# Reshaping a nanobody against a Mur ligase domain

Our target is a Mur ligase N-terminal catalytic domain-containing protein from a Chloroflexota bacterium, possibly just one domain of it. The site combines a largely hydrophobic helical face with neighbouring loops that offer aromatic, charged and backbone groups.

Here is the target: MRLDELARGAGAVLEGDPEVEITGIAYDSRRVSPGDLFVAVHGLHVDGHHYVGDAVAKGAAAIALERRVEVPKGVAVLRMPSTRIGLAELSAEFYGPVR

And here is our starting nanobody: QVQLQESGGGLVQAGGSLRLSCAASGRTFSILFMGWFRQAPGKEREFVATVDWDDGSTVYADFVKGRFTLSRDNAKNMVYLQMNSLKPEDTAVYYCGAAVIDDDDDDPRVKFYWGQGTQVTVSS

Modelled complex:
């Protein structure tokens, strides 16, 4: 699925290449596969924003963020007010019911 | 594989209440977050609420405005959506959704599963 389609479905602001192909959704940097959109979720115990570099190193094609953090050069970013809500919306768009 | 089963939908008059339930079942799996979306005829699916399975924290869409409460039963792998002060515009199919780690899969990535939906109809 193209990154711009995901961004529109989730109401996110896209920075970078809109034609990036996304093949999965991940929010645990240890489970990122090449082509994943990594969604940085800030929970009570772990802040995914601290693992953006790790996610990119594992082949994340794009990063979704709710605040500004350092992102490796050339990596497309989705910005949104809440990555908790955004993860649910992105997952719904990517894995949505077959029509 | 994980399956989600919704229940509790129905017909109710404006101002009324409904309680939706969703149960996750399957072989060995761990829920990461679980919640609700809805889709009215001719409209895009929209987020309603989710709960984080680790810390129990919830997030709601702005249109909820305190009318709905999401709760969970960890032991039963269930979530409940208490819907109060219902309005005709709340009429939609309500879908349960869950992000899980499914230990039966050769791919250990997070998976997302949908229920089949339950109809909520609010008459004026």
């Amino acid at each position: 699925m193209r990154l711009d389609e995901l961004a529109r479905g989730a109401g996110a602001v896209l920075e970078g290449d809109p034609e990036v192909e996304i093949t999965g959704i991940a929010y645990d940097s240890r489970r990122v596969s090449p082509g994943d959109l990594f969604v940085a979720v800030h929970g009570l115990h772990v802040d995914g924003h601290h693992y953006v570099g790790d996610a990119v190193a594992k082949g994340a094609a794009a990063i979704a963020l709710e605040r500004r953090v350092e992102v490796p050069k050339g990596v497309a970013v989705l910005r949104m007010p809440s990555t908790r809500i955004g993860l649910a919306e992105l997952s719904a768009e990517f894995y949505g019911p077959v029509r | 594989q994980v399956q989600l089963q919704e229940s509790g939908g129905g017909l109710v008059q404006a101002g009324g209440s409904l309680r939706l339930s969703c149960a996750a079942s399957g072989r060995t799996f761990s829920i990461l977050f679980m919640g609700w979306f809805r889709q009215a005829p001719g409209k895009e699916r929209e987020f309603v609420a989710t709960v984080d399975w680790d810390d129990g924290s919830t997030v709601y869409a702005d249109f909820v405005k305190g009318r709905f409460t999401l709760s969970r039963d960890n032991a039963k792998n269930m979530v409940y959506l208490q819907m109060n002060s219902l309005k005709p515009e709340d009429t939609a199919v309500y879908y349960c959704g869950a992000a899980v780690i499914d230990d039966d899969d050769d791919d250990p990535r997070v998976k997302f599963y949908w229920g089949q939906g339950t109809q909520v109809t609010v008459s004026s």

We number sequentially along each chain, without an antibody scheme. Every structure and every change in binding here comes from computation rather than measurement.

At the outset, the nanobody's F33, F37, F47, F112 and W114 cover the target helix around A88 and A92. Its CDR2 meets target R84 and L44, while CDR1 and CDR3 reach the loop carrying Y27, R31 and D36. This design is the current lead until something beats it.

## F33→Y

Following F33→Y in CDR1, the complex shows impaired predicted binding. The original ring lies against target L87 and A88, where an added hydroxyl may be hard to accommodate. That is an inference, since the variant has no reliable pose. We keep the starting design.

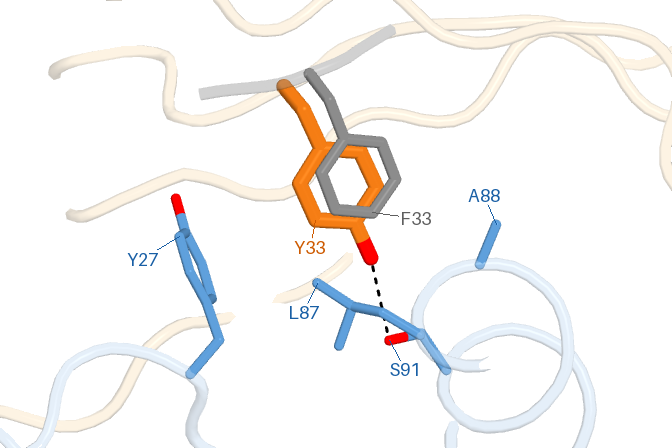
F33→Y beside target L87 and A88, with the old side chain gray, the new one orange and the target's residues blue. Here and below, any dashes link polar atoms that lie close in one sampled model; the text counts only contacts that most of the models share.

## D55→R and R109→N

Swap in D55→R and R109→N, and we expect a far weaker binder. In CDR2, D55 hydrogen-bonds to the backbone of target L44; in CDR3, R109 forms a salt bridge with target D36. The variant cannot be placed with confidence, and either charge change could be responsible. Both are dropped.

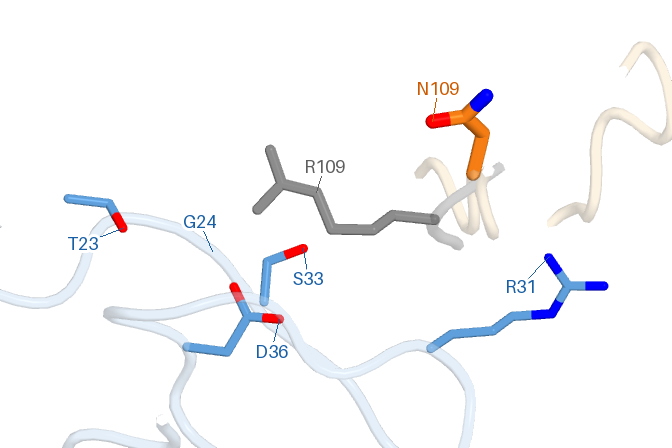
R109→N near target R31 and D36, with the variant laid onto the earlier design's pose.

## F33→Q and F112→L

When F33→Q and F112→L are applied, predicted binding weakens sharply. We lose the ring against target L87 and A88 along with the CDR3 ring against target S91 and Y95. Perhaps too little is left to cover the helix, but no dependable pose emerges to tell us. The current lead stays.

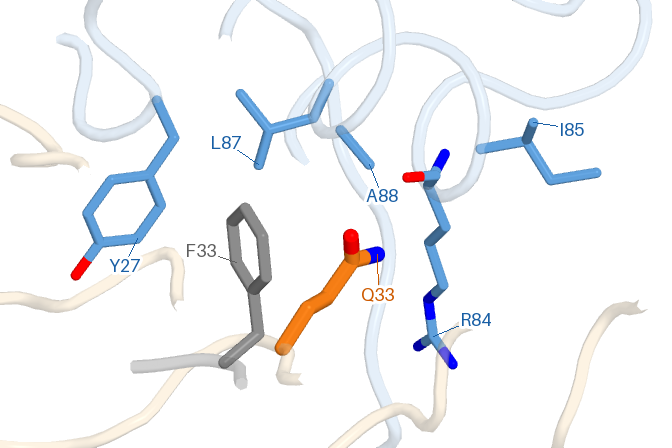
F33→Q beside target R84, L87 and A88.

## F33→Q, A99→V and P108→G

Following F33→Q, A99→V and P108→G, the modelled complex shows improved binding. The glutamine now hydrogen-bonds to the backbone of target R84. In CDR3, V99 reaches target L87 and A88, which alanine did not steadily touch, so it may take over the lost ring's packing. Position 108 only brushes target R31 either way.

Elsewhere, binder D52 and D55 gain salt bridges to target R84, although S57 and V59 give up some contact with it. We carry all three replacements forward without crediting any one. Notice how the same glutamine fares differently in different company.

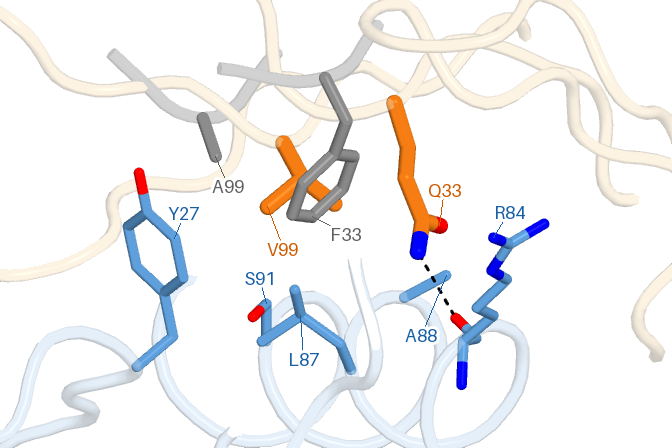
F33→Q and A99→V near target R84, L87 and A88.

## L32→I

Swap in L32→I, and the nanobody ends up a stronger predicted binder. Both isomers rest against target Y27, but the neighbouring binder Q33 now also packs against target L87 and hydrogen-bonds to the A88 backbone. Isoleucine branches closer to the main chain, which may help seat CDR1. This becomes the current lead.

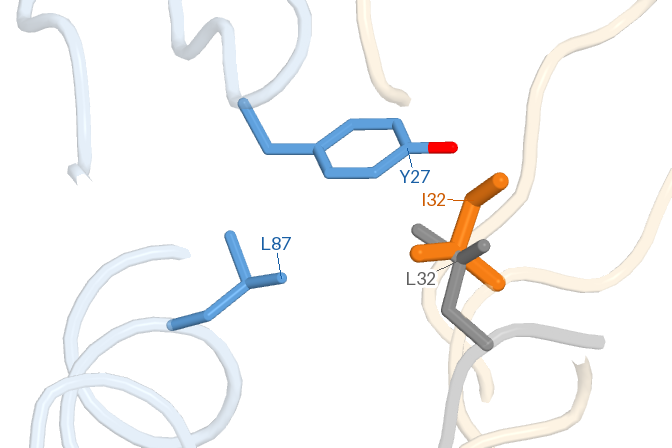
L32→I with target Y27 and L87.

## T58→A and D107→S

When T58→A and D107→S are applied, the hold on the target should strengthen. Position 58, in CDR2, has no lasting contact before or after. Position 107, in CDR3, grazes target R31 and now S33 too, while binder W114 loses touch with target G96. These contacts do not explain the gain, but we keep both replacements.

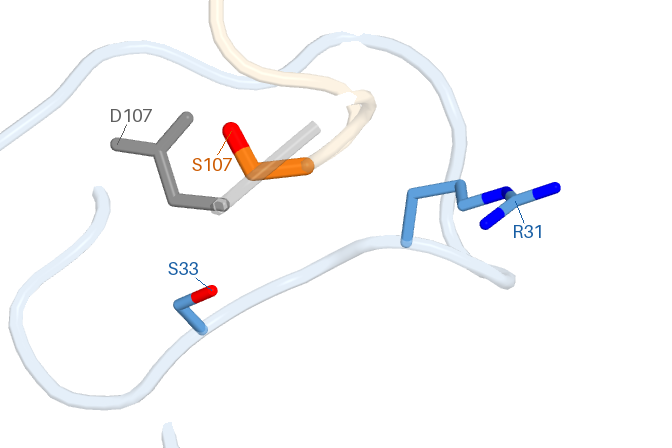
D107→S near target R31 and S33.

## Q33→N and F112→Y

Following Q33→N and F112→Y, predicted binding is severely impaired. Asparagine is a carbon shorter than glutamine, and it loses the hydrogen bonds to the target's R84 and A88 backbone, along with close packing on L87. Y112 keeps the phenylalanine's contacts with target S91, A92 and Y95. I suspect the lost reach, though the hydroxyl could also cost something. Neither is kept.

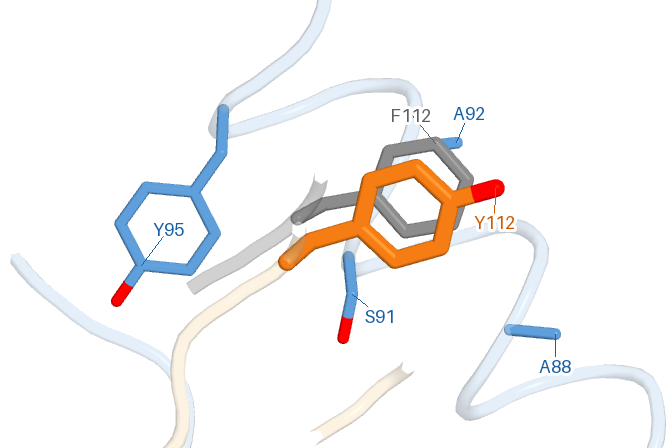
F112→Y beside target S91, A92 and Y95.

## I32→L, G108→R and K111→D

Swap in I32→L, G108→R and K111→D, and we get a weaker binder in the model. Leucine still meets target Y27, but binder Q33 loses its bond to the target's A88 backbone, undoing a gain we saw with isoleucine. R108 presses against target R31, putting positive charges together where glycine hardly touched. Position 111 only skims target Y95 with either charge. We stay with the current lead.

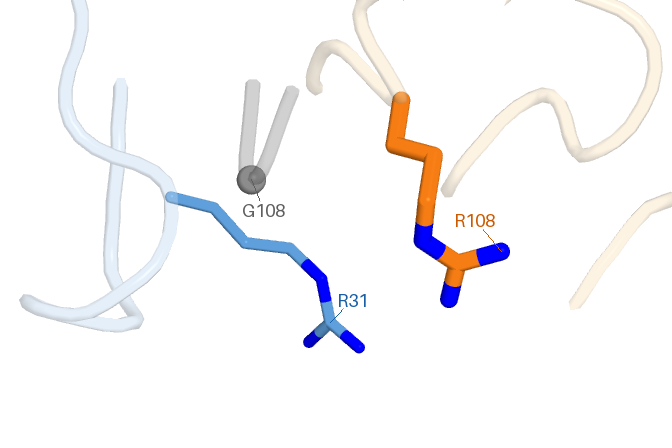
G108→R beside target R31, with the old binder laid onto the new pose.

## S57→R and D106→P

When S57→R and D106→P are applied, binding is predicted to strengthen. Would you have guessed that? In CDR2, serine's hydrogen bond to target R84 gives way to arginine packing against a like charge. In CDR3, proline gives up a salt bridge with target R31 and makes no steady contact.

The nearby binder aspartates may offset the arginine's charge, and proline may stiffen its loop, but the contacts alone do not account for the result. Both replacements go forward.

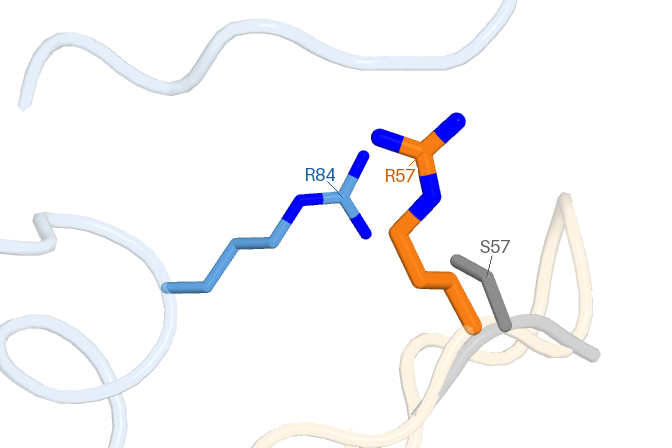
S57→R beside target R84.

## T50→W, D55→Q and P106→W

Following T50→W, D55→Q and P106→W, the complex shows much poorer computed binding. Q55 lies against target G43 and L44 but cannot keep the salt bridge to R84. W50 touches target A88 as threonine did, while binder F37 and F47 lose that contact, suggesting that the big ring crowds them. Position 106 still has no steady partner. We discard the set.

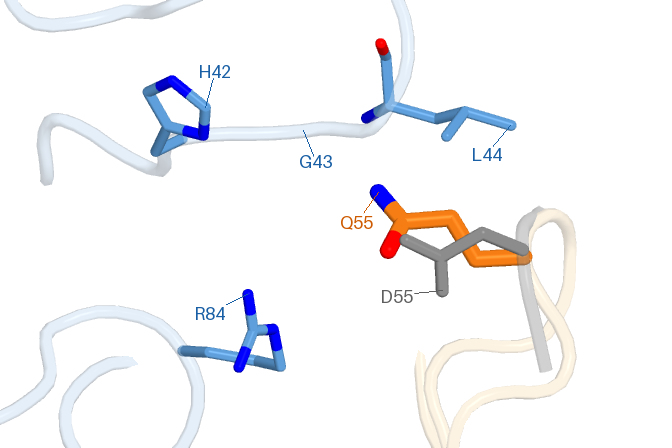
D55→Q among target G43, L44 and R84.

## S107→L and R109→M

Swap in S107→L and R109→M, and the expected result is a weaker binder. Position 107 remains marginal, near target R31. Arginine at 109 packs against target G24 and D36, whereas methionine only grazes the surface, and binder V110 loses its backbone hydrogen bond with target I25. A neutral side chain may suit this spot beside an aspartate less well. The current lead stands.

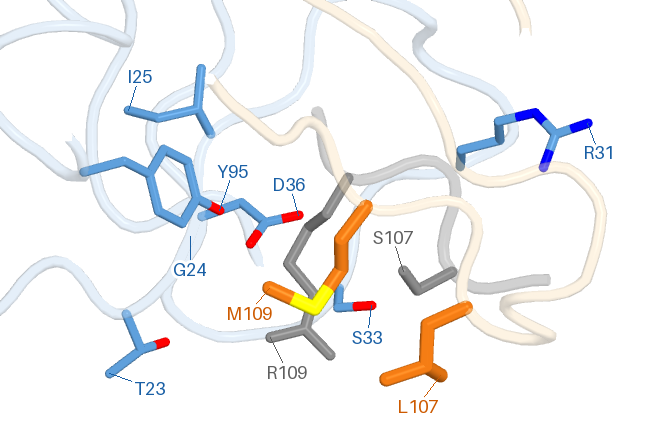
S107→L and R109→M near target G24, R31 and D36.

## I32→Q and Q33→Y

When I32→Q and Q33→Y are applied, the modelled interaction weakens greatly. Q32 keeps packing against target Y27 and even adds a hydrogen bond to it. Y33 still touches target L87 but loses the bonds to the R84 and A88 backbone, and binder R57 and R109 also shed contacts. A new hydrogen bond does not guarantee a net gain, and we keep neither replacement.

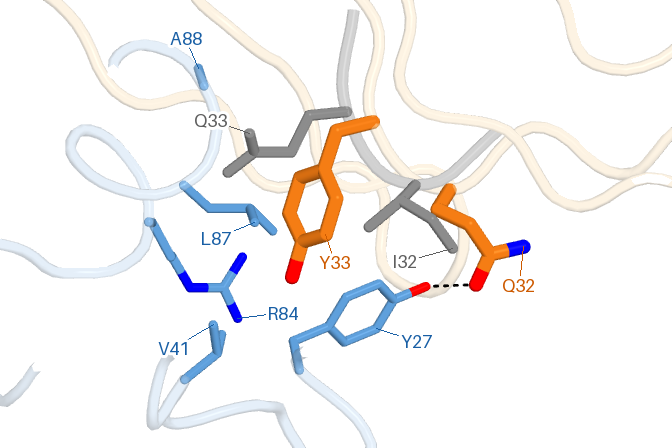
I32→Q and Q33→Y with target Y27, R84, L87 and A88.

## Q33→Y and R109→A

Following Q33→Y and R109→A, predicted binding is badly impaired. We remove both the amide that bonds to the target helix and the long side chain lying against target G24 and D36. With no trustworthy pose we cannot divide the blame, though tyrosine at 33 was also unfavorable on its own in the starting design. The current lead is unchanged.

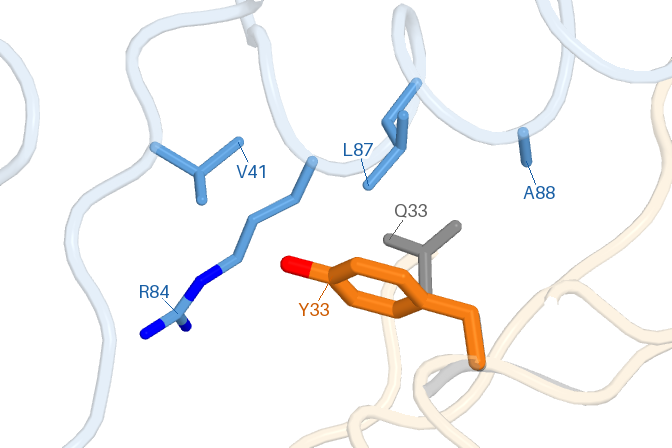
Q33→Y near target R84, L87 and A88.

## D55→Y and S107→Y

Swap in D55→Y and S107→Y, and the prediction is a far weaker binder. Y55 preserves the packing on target L44 but forfeits the salt bridge to R84, and binder R57 loses its packing on R84 too. Y107, like serine, scarcely touches target R31 and S33. As with glutamine at 55, the missing negative charge is a plausible cause. We drop both.

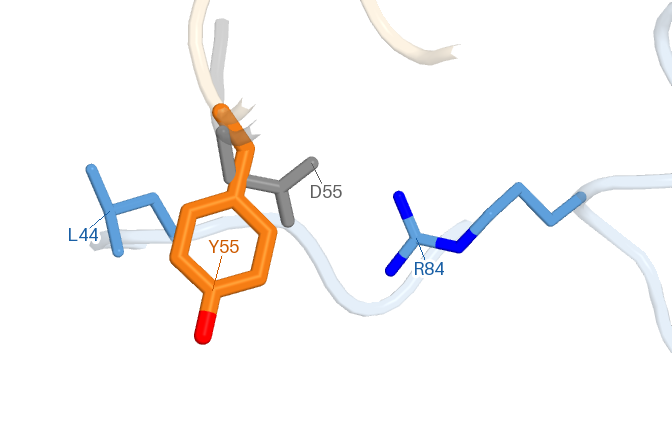
D55→Y with target L44 and R84.

## I32→P

When I32→P is applied, binding should weaken. Proline still sits against target Y27, so the contacts offer no clear explanation. Its ring restricts the backbone and removes an amide hydrogen, which may suit CDR1 poorly. Isoleucine stays.

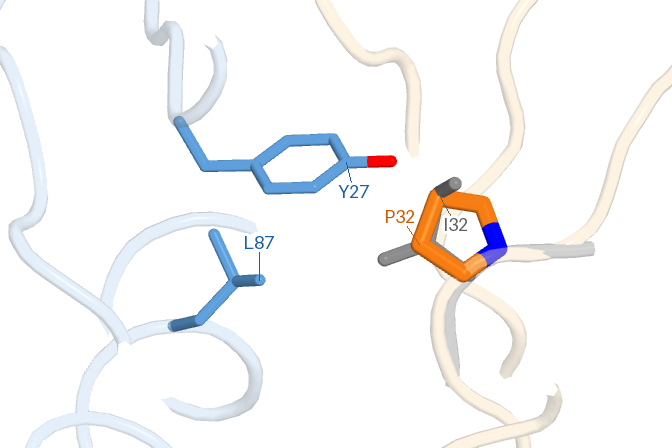
I32→P with target Y27 and L87.

## V99→Y

Following V99→Y, the complex shows a steep fall in predicted binding. In the current lead, valine only lightly touches target L87, A88 and S91. Tyrosine packs against target Y27 and L87 and hydrogen-bonds to the I25 backbone. But binder R57 loses packing on target R84, and R109 on target G24 and D36. The ring probably makes room for itself at the expense of the wider fit, so we keep valine.

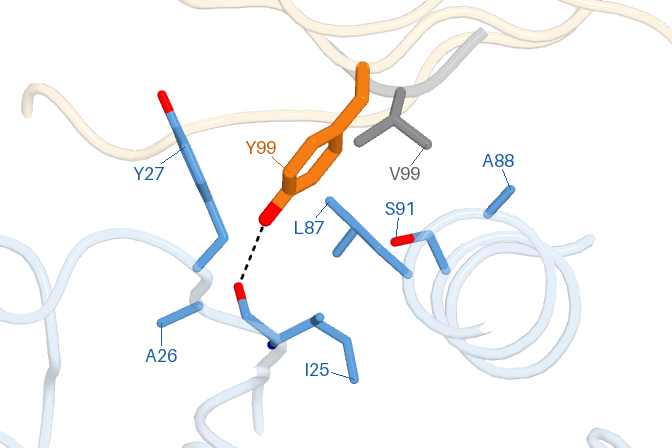
V99→Y among target I25, Y27 and L87.

## I101→Y

Swap in I101→Y, and the nanobody ends up a stronger binder by prediction. Isoleucine at this CDR3 position hardly reaches target Y27. Tyrosine packs against both Y27 and R31 and hydrogen-bonds to the target's D28 backbone, so this loop seems to have room for a ring with a polar tip.

Binder K111 also gains packing on target Y95, while R109 loses packing on target D36 and V110 loses its backbone bond with target I25. We adopt this variant as the current lead.

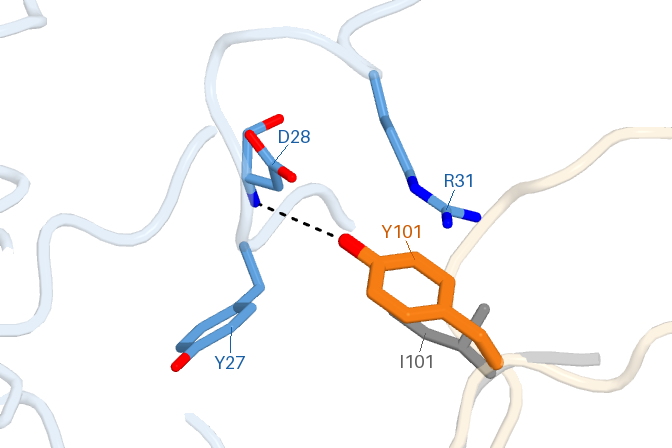
I101→Y with target Y27, D28 and R31.

## I32→R and D54→G

When I32→R and D54→G are applied, we expect the hold on the target to weaken. R32 keeps contact with target Y27 and extends to V41, bringing a charge beside hydrophobic surface. In CDR2, glycine loses the aspartate's hydrogen bond to the target's L44 backbone. Binder Y101 also loses its bond to the target's D28 backbone. Either replacement could contribute, and neither is kept.

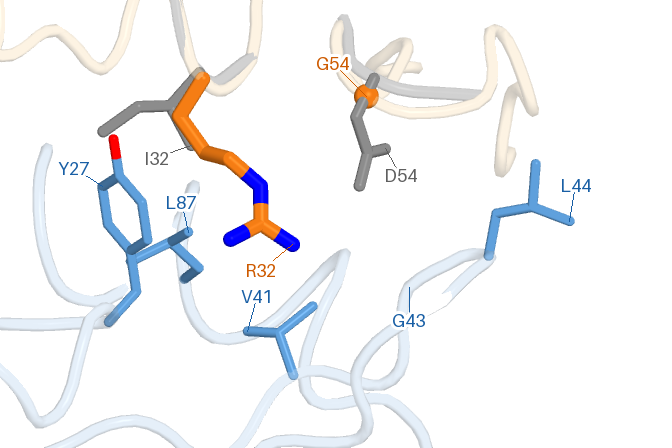
I32→R and D54→G near target Y27, V41 and L44.

## What this target wants

The best design overall is the I101→Y variant, which also carries L32→I, F33→Q, S57→R, T58→A, A99→V, D106→P, D107→S and P108→G. It is predicted to bind far better than the start, with a confidently modelled interface.

Here is its sequence: QVQLQESGGGLVQAGGSLRLSCAASGRTFSIIQMGWFRQAPGKEREFVATVDWDDGRAVYADFVKGRFTLSRDNAKNMVYLQMNSLKPEDTAVYYCGAVVYDDDDPSGRVKFYWGQGTQVTVSS

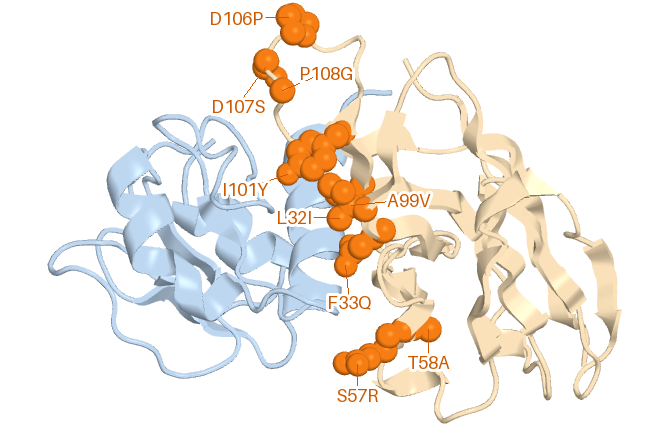
The whole final complex, with the target pale blue, the binder pale orange and the side chains that differ from the start as orange spheres.

Along the target helix, the predictions favor aromatic cover from binder F37, F47, F112 and W114, although only 112 was varied, and never alone. Near target L87, they favor a compact valine at binder position 99, together with a glutamine at 33 that is long enough to reach the helix backbone.

Around target R84 and L44, they favor an acidic CDR2: D52 and D55 form salt bridges to the arginine, and D54 bonds to the leucine's backbone. Binder R57 is tolerated beside them. At target Y27, they favor isoleucine at binder position 32 and tyrosine at 101, the best-isolated gains. Near target D36, they favor keeping binder R109. Every variant that removes D55 or R109 does worse, though each also carries other replacements.

The predictions argue against tyrosine at binder positions 33 and 99 and proline at 32. Less directly, they argue against shortening Q33, putting a bulky ring at 50, or placing arginine at 108 against target R31. Above all, they favor side chains that add contact while leaving the rest of the interface well seated.